Interviewer: The target is a tRNA_anti-like protein from an unclassified Flavihumibacter: MAIAIGAGYILYEYRKLPADLTERKADFSMSAKKLAEEFHLNEALAEQNYTGKILEVSGPVKEINSEEYLMILGDSSYPVMISCALKPGGEKLILNEGTKANVVIRGVCTGYLLDVQLNNGVIINKN

The starting binder is a nanobody, numbered sequentially: QVQLVESGGGLVQPGRSLRLSCAASGYTLRYLSIAWYRQAPGKQRELVASINYRGITKYADSVKGRFTISRDNGKNTVYLQMNSLKPEDTAVYYCNVPIFDYWGQGTQVTVSS

Predicted complex (target, then binder):
């Protein structure tokens, strides 16, 4: 059942994920640009490799919506952007200056729809 | 806490038009990618159209030139304008927000003479 499998599987994976990824080991670490390029180049392969995985992704912040806990990574050189749904509390560290900054986000890749989708994201202070 | 509600389905004759709506509550769609999927009896669910937060769109080959996805962020709603409907378009249509894997309950579209 495609709808039940899709909706049920994704919902099941979401509920299985730990509440706090700050203490979890990433399955993959890469630049946000490389991740975006891989999805742009071969969407099906990238989904096979990354969907459901914990990714640690670094790159520039293009936009933030703190009310919805959403962040967009990328800049004009990216073929596609990375949309990140953040766990509450993480985005406050970068809003203070009103300038866009490079960040490291650890999140679960939930797929791709014209932009790469990460969920349950936390900002990692490695720099 | 987040709901997606599809509406606008119905029974129509071939060649006619319908406009589907997907209204969201509990969050704003402004920064999200949204998709329409459909599932006909006995077939797998298939992507019909998608739109990202920048307004870039993508369509299944079977609907290109006939269907148009659009968004109205002020109404927190995404639309699917379906023109030149064919019996093959008969399906339940769902909207989806992939980043959260949220789905509506669907709206039936039936194209029959």
């Amino acid at each position: 059942m495609a709808i039940a499998i899709g909706a049920g599987y994704i919902l099941y994976e979401y509920r299985k994920l730990p509440a706090d990824l700050t203490e979890r080991k990433a399955d993959f670490s890469m630049s946000a640009k490389k991740l975006a390029e891989e999805f742009h180049l071969n969407e099906a392969l990238a989904e096979q490799n990354y969907t459901g995985k914990i990714l640690e992704v670094s790159g520039p912040v293009k936009e933030i919506n703190s009310e919805e806990y959403l962040m967009i990574l990328g800049d004009s050189s990216y073929p596609v952007m990375i949309s990140c749904a953040l766990k509450p509390g993480g985005e406050k560290l970068i809003l203070n200056e009103g300038t866009k900054a490079n960040v490291v986000i650890r999140g679960v890749c939930t797929g791709y729809l014209l932009d790469v989708q990460l969920n349950n994201g936390v900002i990692i202070n490695k720099n | 806490q987040v709901q997606l509600v599809e509406s606008g389905g119905g029974l129509v004759q071939p060649g006619r038009s319908l406009r589907l709506s997907c209204a969201a509550s509990g969050y704003t769609l402004r920064y999200l990618s949204i998709a329409w999927y459909r599932q006909a009896p006995g077939k797998q669910r298939e992507l019909v159209a998608s739109i990202n937060y920048r307004g870039i769109t993508k369509y299944a080959d079977s609907v290109k030139g006939r269907f148009t996805i659009s968004r109205d962020n002020g109404k927190n709603t995404v639309y699917l304008q379906m023109n030149s409907l064919k019996p093959e378009d008969t399906a339940v249509y769902y909207c989806n927000v992939p980043i959260f894997d949220y789905w509506g309950q669907g709206t039936q579209v039936t194209v029959s003479s």

How does it sit?

Designer: Its CDR1 loop meets target Glu63, Glu68, Leu70 and Leu113. CDR2 touches target Ile72, Met81, Leu113 and Leu114, while CDR3 rests mainly on the strands carrying Ser83 to Ala85 and Gln117. All structures and outcomes here are computed predictions, plausible but never measured.

Interviewer: Take histidine in place of binder Thr28, whose backbone hydrogen-bonds to target Glu68, and lysine in place of Tyr31, which lies against target Glu63. What's the binding outcome?

Designer: A predicted reduction. No reliable pose emerges, so contacts can't explain it, but a positive charge near glutamate evidently guarantees nothing.

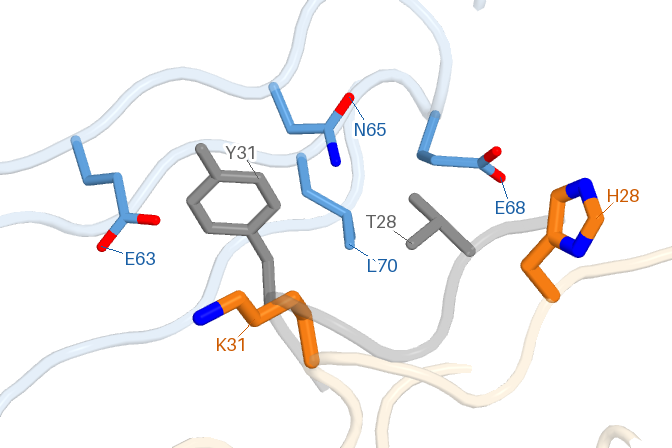
Lysine 31 and histidine 28 (orange) replace the old side chains (gray) near target Glu63 and Glu68 (blue). Each close-up shows one of several predicted models, with close polar atoms joined by dashes; the discussion ignores those that don't recur across predictions.

Interviewer: Assess whether aspartate in place of Tyr31, with glutamate in place of Ile99, damages binding. Ile99 nestles against target Ser83, Cys84, Ala85 and Gln117, its backbone hydrogen-bonding to Asn119.

Designer: It does; predicted binding suffers greatly, and the pose is uncertain. Aspartate may repel target Glu63, and burying glutamate is probably costly.

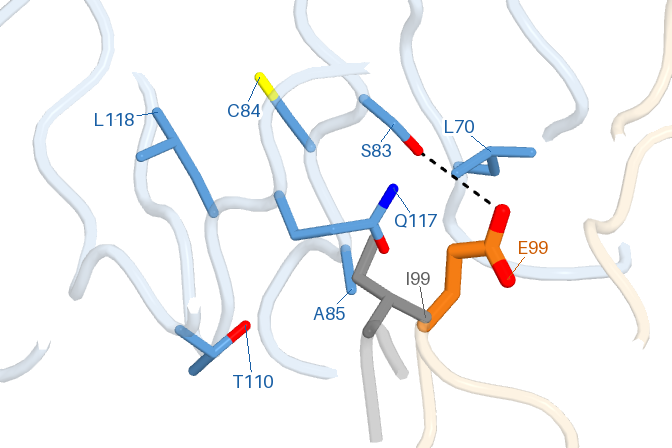
Glutamate in place of Ile99, with target Ser83, Ala85 and Gln117.

Interviewer: Is the binder improved by tyrosine in place of Leu32, which touches target Leu70, and valine in place of Ile34, which has no steady contact?

Designer: It appears not; modelled binding worsens, without a dependable pose. Tyrosine might crowd target Leu70, or valine might underfill the nanobody's core.

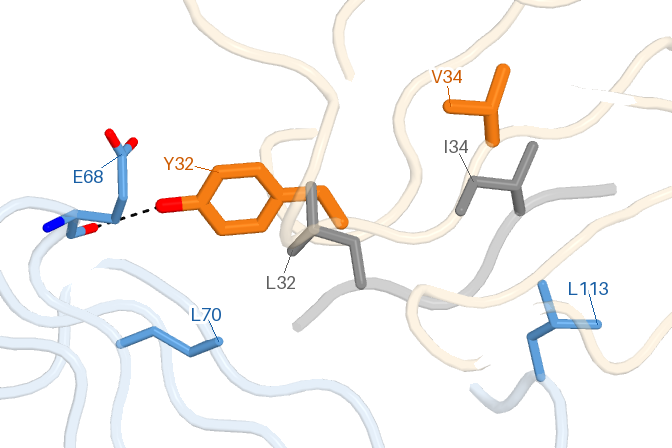
Tyrosine 32 and valine 34, with target Leu70 and Leu113.

Interviewer: Consider leucine in place of Ala35, histidine in place of Tyr53 and tyrosine in place of Phe100. The originals respectively graze target Leu113, contact Ile72 and Met81, and rest on Ala85. Is this variant less effective?

Designer: Yes, far less effective in the prediction, with no settled pose. Histidine may cover that hydrophobic patch poorly, but three mutations blur the blame.

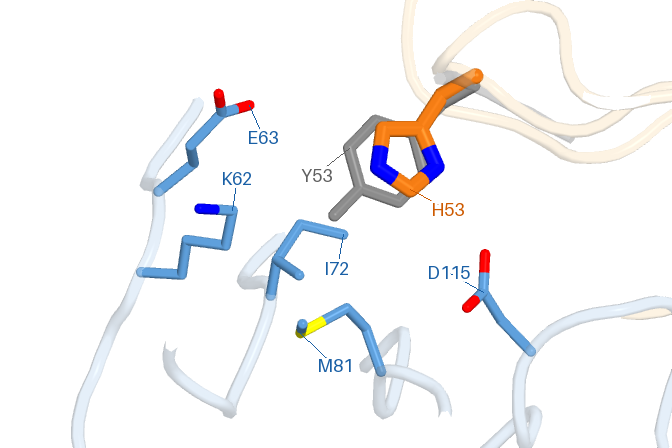
Histidine in place of Tyr53, laid onto the earlier design's pose, near target Ile72 and Met81.

Interviewer: What comes of isoleucine in place of Ala35, beside target Leu113, and serine in place of Ile99, on the target's strands?

Designer: A large predicted reduction, with no trustworthy pose. Serine probably sacrifices nonpolar packing, and position 35 may lack room for more bulk.

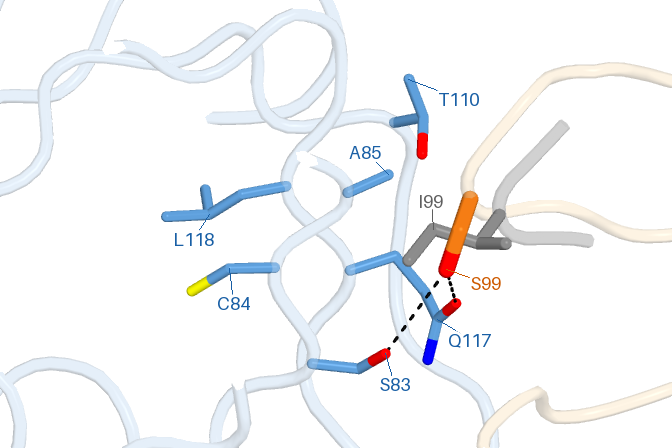
Serine in place of Ile99, with target Ser83, Ala85 and Gln117.

Interviewer: Does valine in place of Thr28, at target Glu68, with tryptophan in place of Ser33, damage binding? Ser33 hydrogen-bonds to target Leu113's backbone.

Designer: It does; computed binding suffers badly, and placement is unresolved. Both mutations remove hydroxyls, and tryptophan may be too large here.

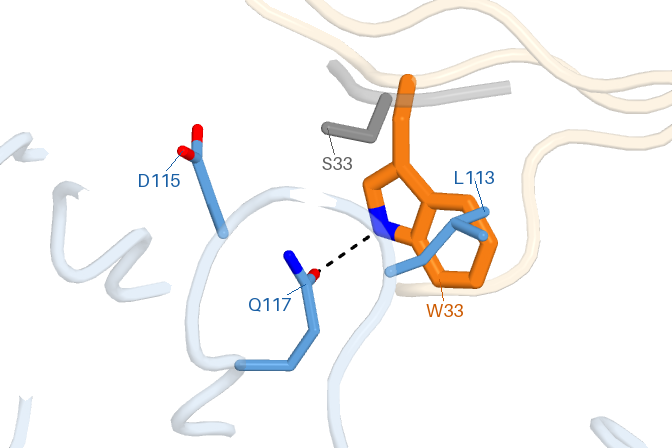
Tryptophan in place of Ser33, with target Leu113, Asp115 and Gln117.

Interviewer: Is the binder improved by arginine in place of Tyr31, against target Glu63, and serine in place of Asp101, which has no steady partner?

Designer: It appears not; predicted binding worsens, with no clear pose to explain why. Position 31 may prefer an uncharged residue.

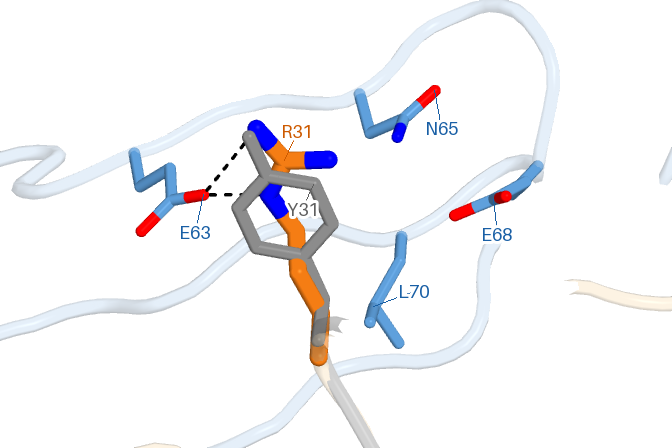
Arginine in place of Tyr31, with target Glu63, Glu68 and Leu70.

Interviewer: Take threonine in place of Ser33, bonded to target Leu113's backbone, and leucine in place of Ile99, on the strands. Does that render the binder less effective?

Designer: No, it's predicted to be far more effective and becomes the best design so far. Thr33 trades the hydrogen bond for packing against target Leu113, plausibly through its added methyl. Leu99 keeps most of isoleucine's contacts. Elsewhere, binder Thr28 gains a hydrogen bond to target Glu68, Tyr31 reaches target Leu70, and Arg54 meets target Met81. Neither mutation alone can take credit.

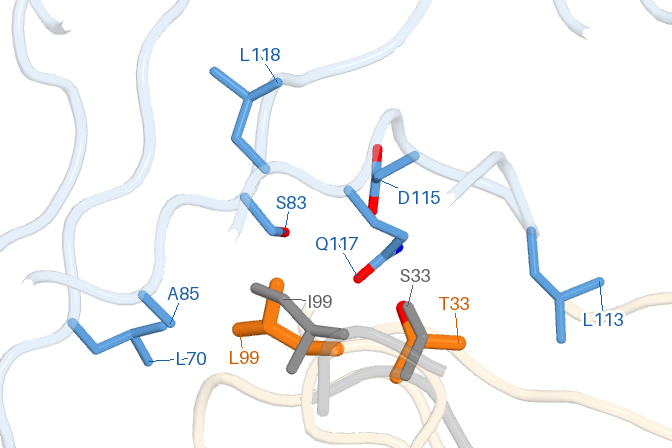
Leucine 99 and threonine 33, with target Ser83, Ala85, Leu113 and Gln117.

Interviewer: On that design, what's the outcome of phenylalanine in place of Tyr27 and asparagine in place of Asp101? Tyr27 touches target Glu68 and hydrogen-bonds to its backbone; Asp101 has no steady contact.

Designer: A predicted improvement, so both carry forward. Phe27 only brushes target Glu68 and Asn101 has no steady partner, so contacts don't explain it. Shedding a negative charge near an acidic surface might help.

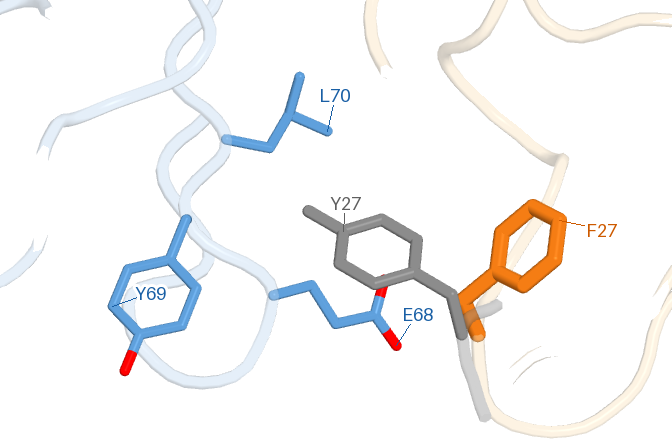
Phenylalanine in place of Tyr27, with target Glu68, Tyr69 and Leu70.

Interviewer: Assess whether tyrosine in place of both Ser50, which touches target Leu113, and the unpartnered Asn101 damages binding.

Designer: It does; modelled binding suffers. Tyr50 contacts target Leu113 and Leu114, and Tyr101 grazes target Tyr12. But the pose shifts, and binder Thr33 swaps its Leu113 packing for a backbone hydrogen bond. The extra bulk may displace a better fit.

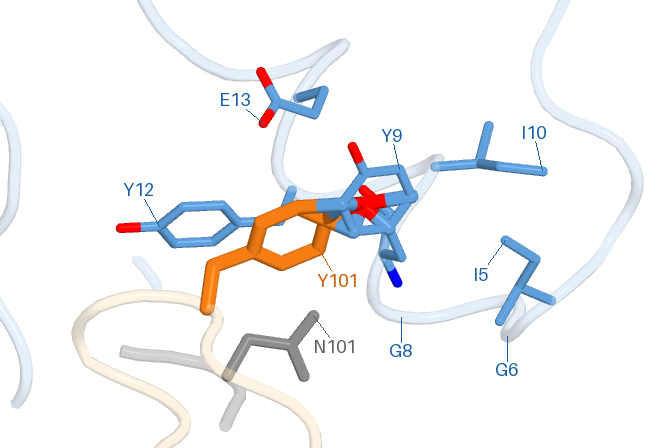
Tyrosine in place of Asn101, with target Tyr9, Tyr12 and Glu13.

Interviewer: Is the binder improved by valine in place of Leu32, on target Leu70, and aspartate in place of Ser50, on target Leu113?

Designer: It appears not; predicted binding worsens sharply. Val32 still reaches target Leu70, while Asp50 touches Leu114 instead of Leu113. A charge beside those leucines is probably unfavorable, though shortening residue 32 could contribute.

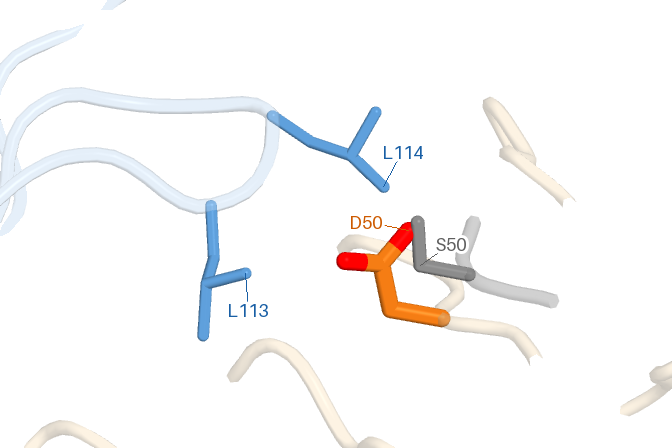
Aspartate in place of Ser50, with target Leu113 and Leu114.

Interviewer: Does aspartate in place of Tyr31, at target Glu63, with arginine in place of Ser50, at target Leu113, make it less effective?

Designer: Yes, much less effective by prediction, with no credible pose. Aspartate may again repel the glutamate, and arginine brings bulk and charge to a greasy spot.

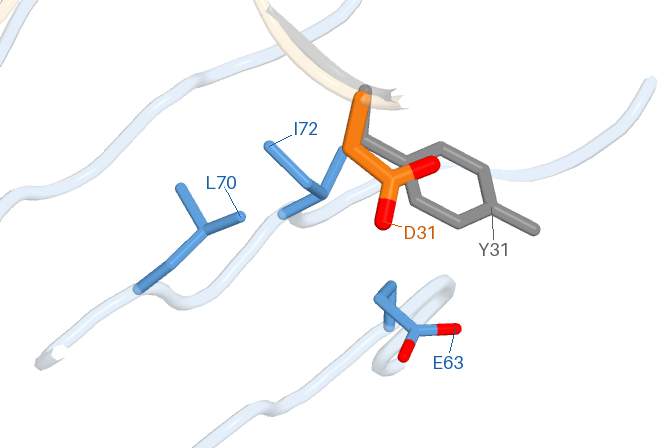
Aspartate in place of Tyr31, laid onto the earlier design's pose, near target Glu63 and Leu70.

Interviewer: What about arginine in place of Tyr53, which contacts target Met81, and glutamate in place of Phe100, which covers target Ala85?

Designer: A large predicted reduction, and the pose is undetermined. Both exchange aromatic rings for charges, which probably suit those nonpolar partners poorly.

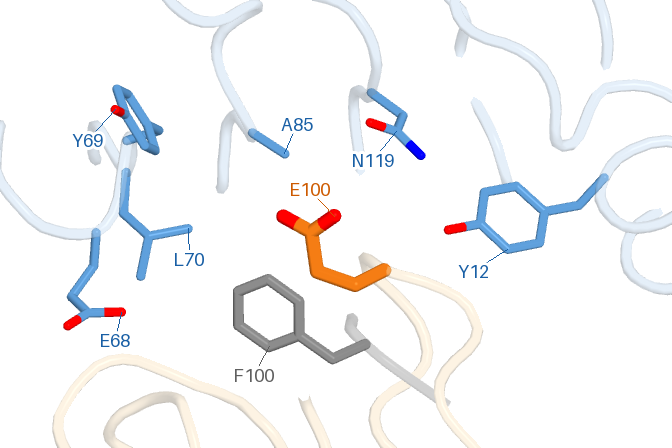
Glutamate in place of Phe100, with target Glu68, Leu70 and Ala85.

Interviewer: Take leucine in place of Tyr31, isoleucine in place of Leu99 and tyrosine in place of Phe100. The outgoing residues touch target Glu63, the strands and Ala85 respectively, with Leu99's backbone now bonded to target Gln117. Is binding damaged?

Designer: It isn't; predicted binding improves, making this the best design so far. Leu31 and Tyr100 keep the same partners, and Ile99's backbone bond returns to target Asn119. Such similar contacts leave the gain unexplained, though the chemistry stays uncharged and largely hydrophobic.

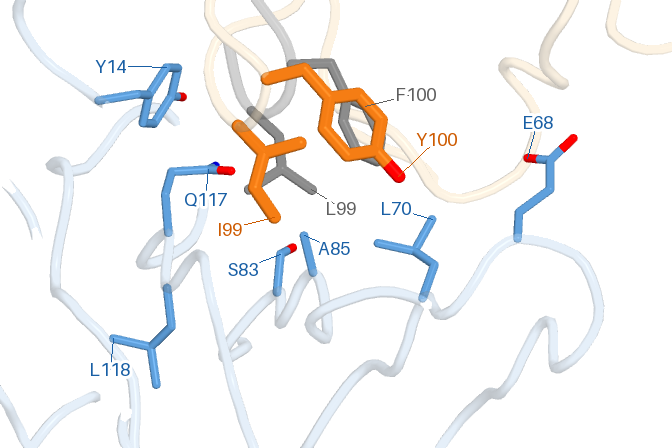
Isoleucine 99 and tyrosine 100, with target Ser83, Ala85 and Gln117.

Interviewer: Is that design improved by arginine in place of Leu31, against target Glu63, and aspartate in place of Asn52, which touches target Leu114 and hydrogen-bonds to Asp115?

Designer: It appears not; computed binding worsens greatly. Arg31 does form a salt bridge with target Glu63, but the pose shifts. Asp52 loses the bond to target Asp115, and binder Arg54 loses its Asp115 salt bridge and Met81 contact. Repulsion between the aspartates is a likely contributor.

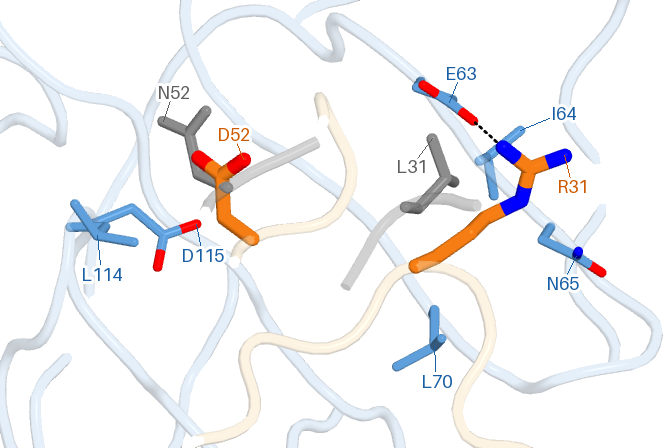
Arginine 31 and aspartate 52, with target Glu63, Leu114 and Asp115.

Interviewer: Does tyrosine in place of Ile56, which skims target Leu114, with phenylalanine in place of Tyr100, on target Ala85, render the binder less effective?

Designer: No; it's predicted to be about equally effective, and neither mutation is kept. Both positions retain their contacts, although binder Thr28 loses its hydrogen bonds to target Glu68. Either ring seems acceptable at position 100.

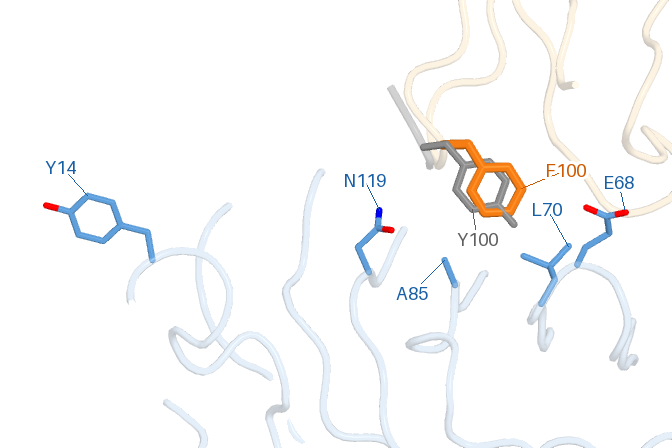
Phenylalanine in place of Tyr100, with target Glu68, Leu70 and Ala85.

Interviewer: Which design is best overall?

Designer: The one carrying Phe27, Leu31, Thr33, Tyr100 and Asn101, with Ile99 restored. It has a confident modelled interface and is predicted to bind far better than the start: QVQLVESGGGLVQPGRSLRLSCAASGFTLRLLTIAWYRQAPGKQRELVASINYRGITKYADSVKGRFTISRDNGKNTVYLQMNSLKPEDTAVYYCNVPIYNYWGQGTQVTVSS

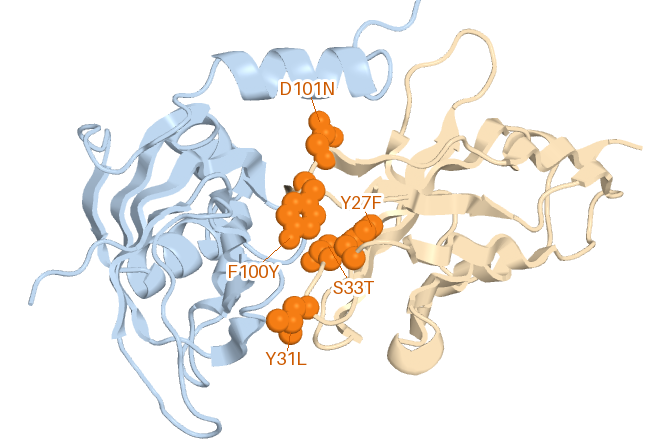
The whole final complex, with the target pale blue, the binder pale orange and side chains differing from the start as orange spheres.

Interviewer: What does this target want from a binder?

Designer: The predictions favor compact hydrophobic packing with well-placed polar partners. Binder position 99 suits isoleucine or leucine against target Ser83, Ala85 and Gln117. Aromatic rings suit position 100 on target Ala85, and position 53 on Ile72 and Met81. Leucines suit positions 31 and 32, against target Glu63 and Leu70, while small, uncharged Thr33 and Ser50 fit around target Leu113. Binder Asn52 and Arg54 pair with target Asp115, Lys58 with Glu43, and Thr28 with Glu68.

Mutations always came in groups, so individual preferences are inferences. Still, the predictions argue against bulk at binder positions 33, 35 and 50, charge at 31, 50, 53, 99 and 100, serine at 99, and an acid facing target Asp115.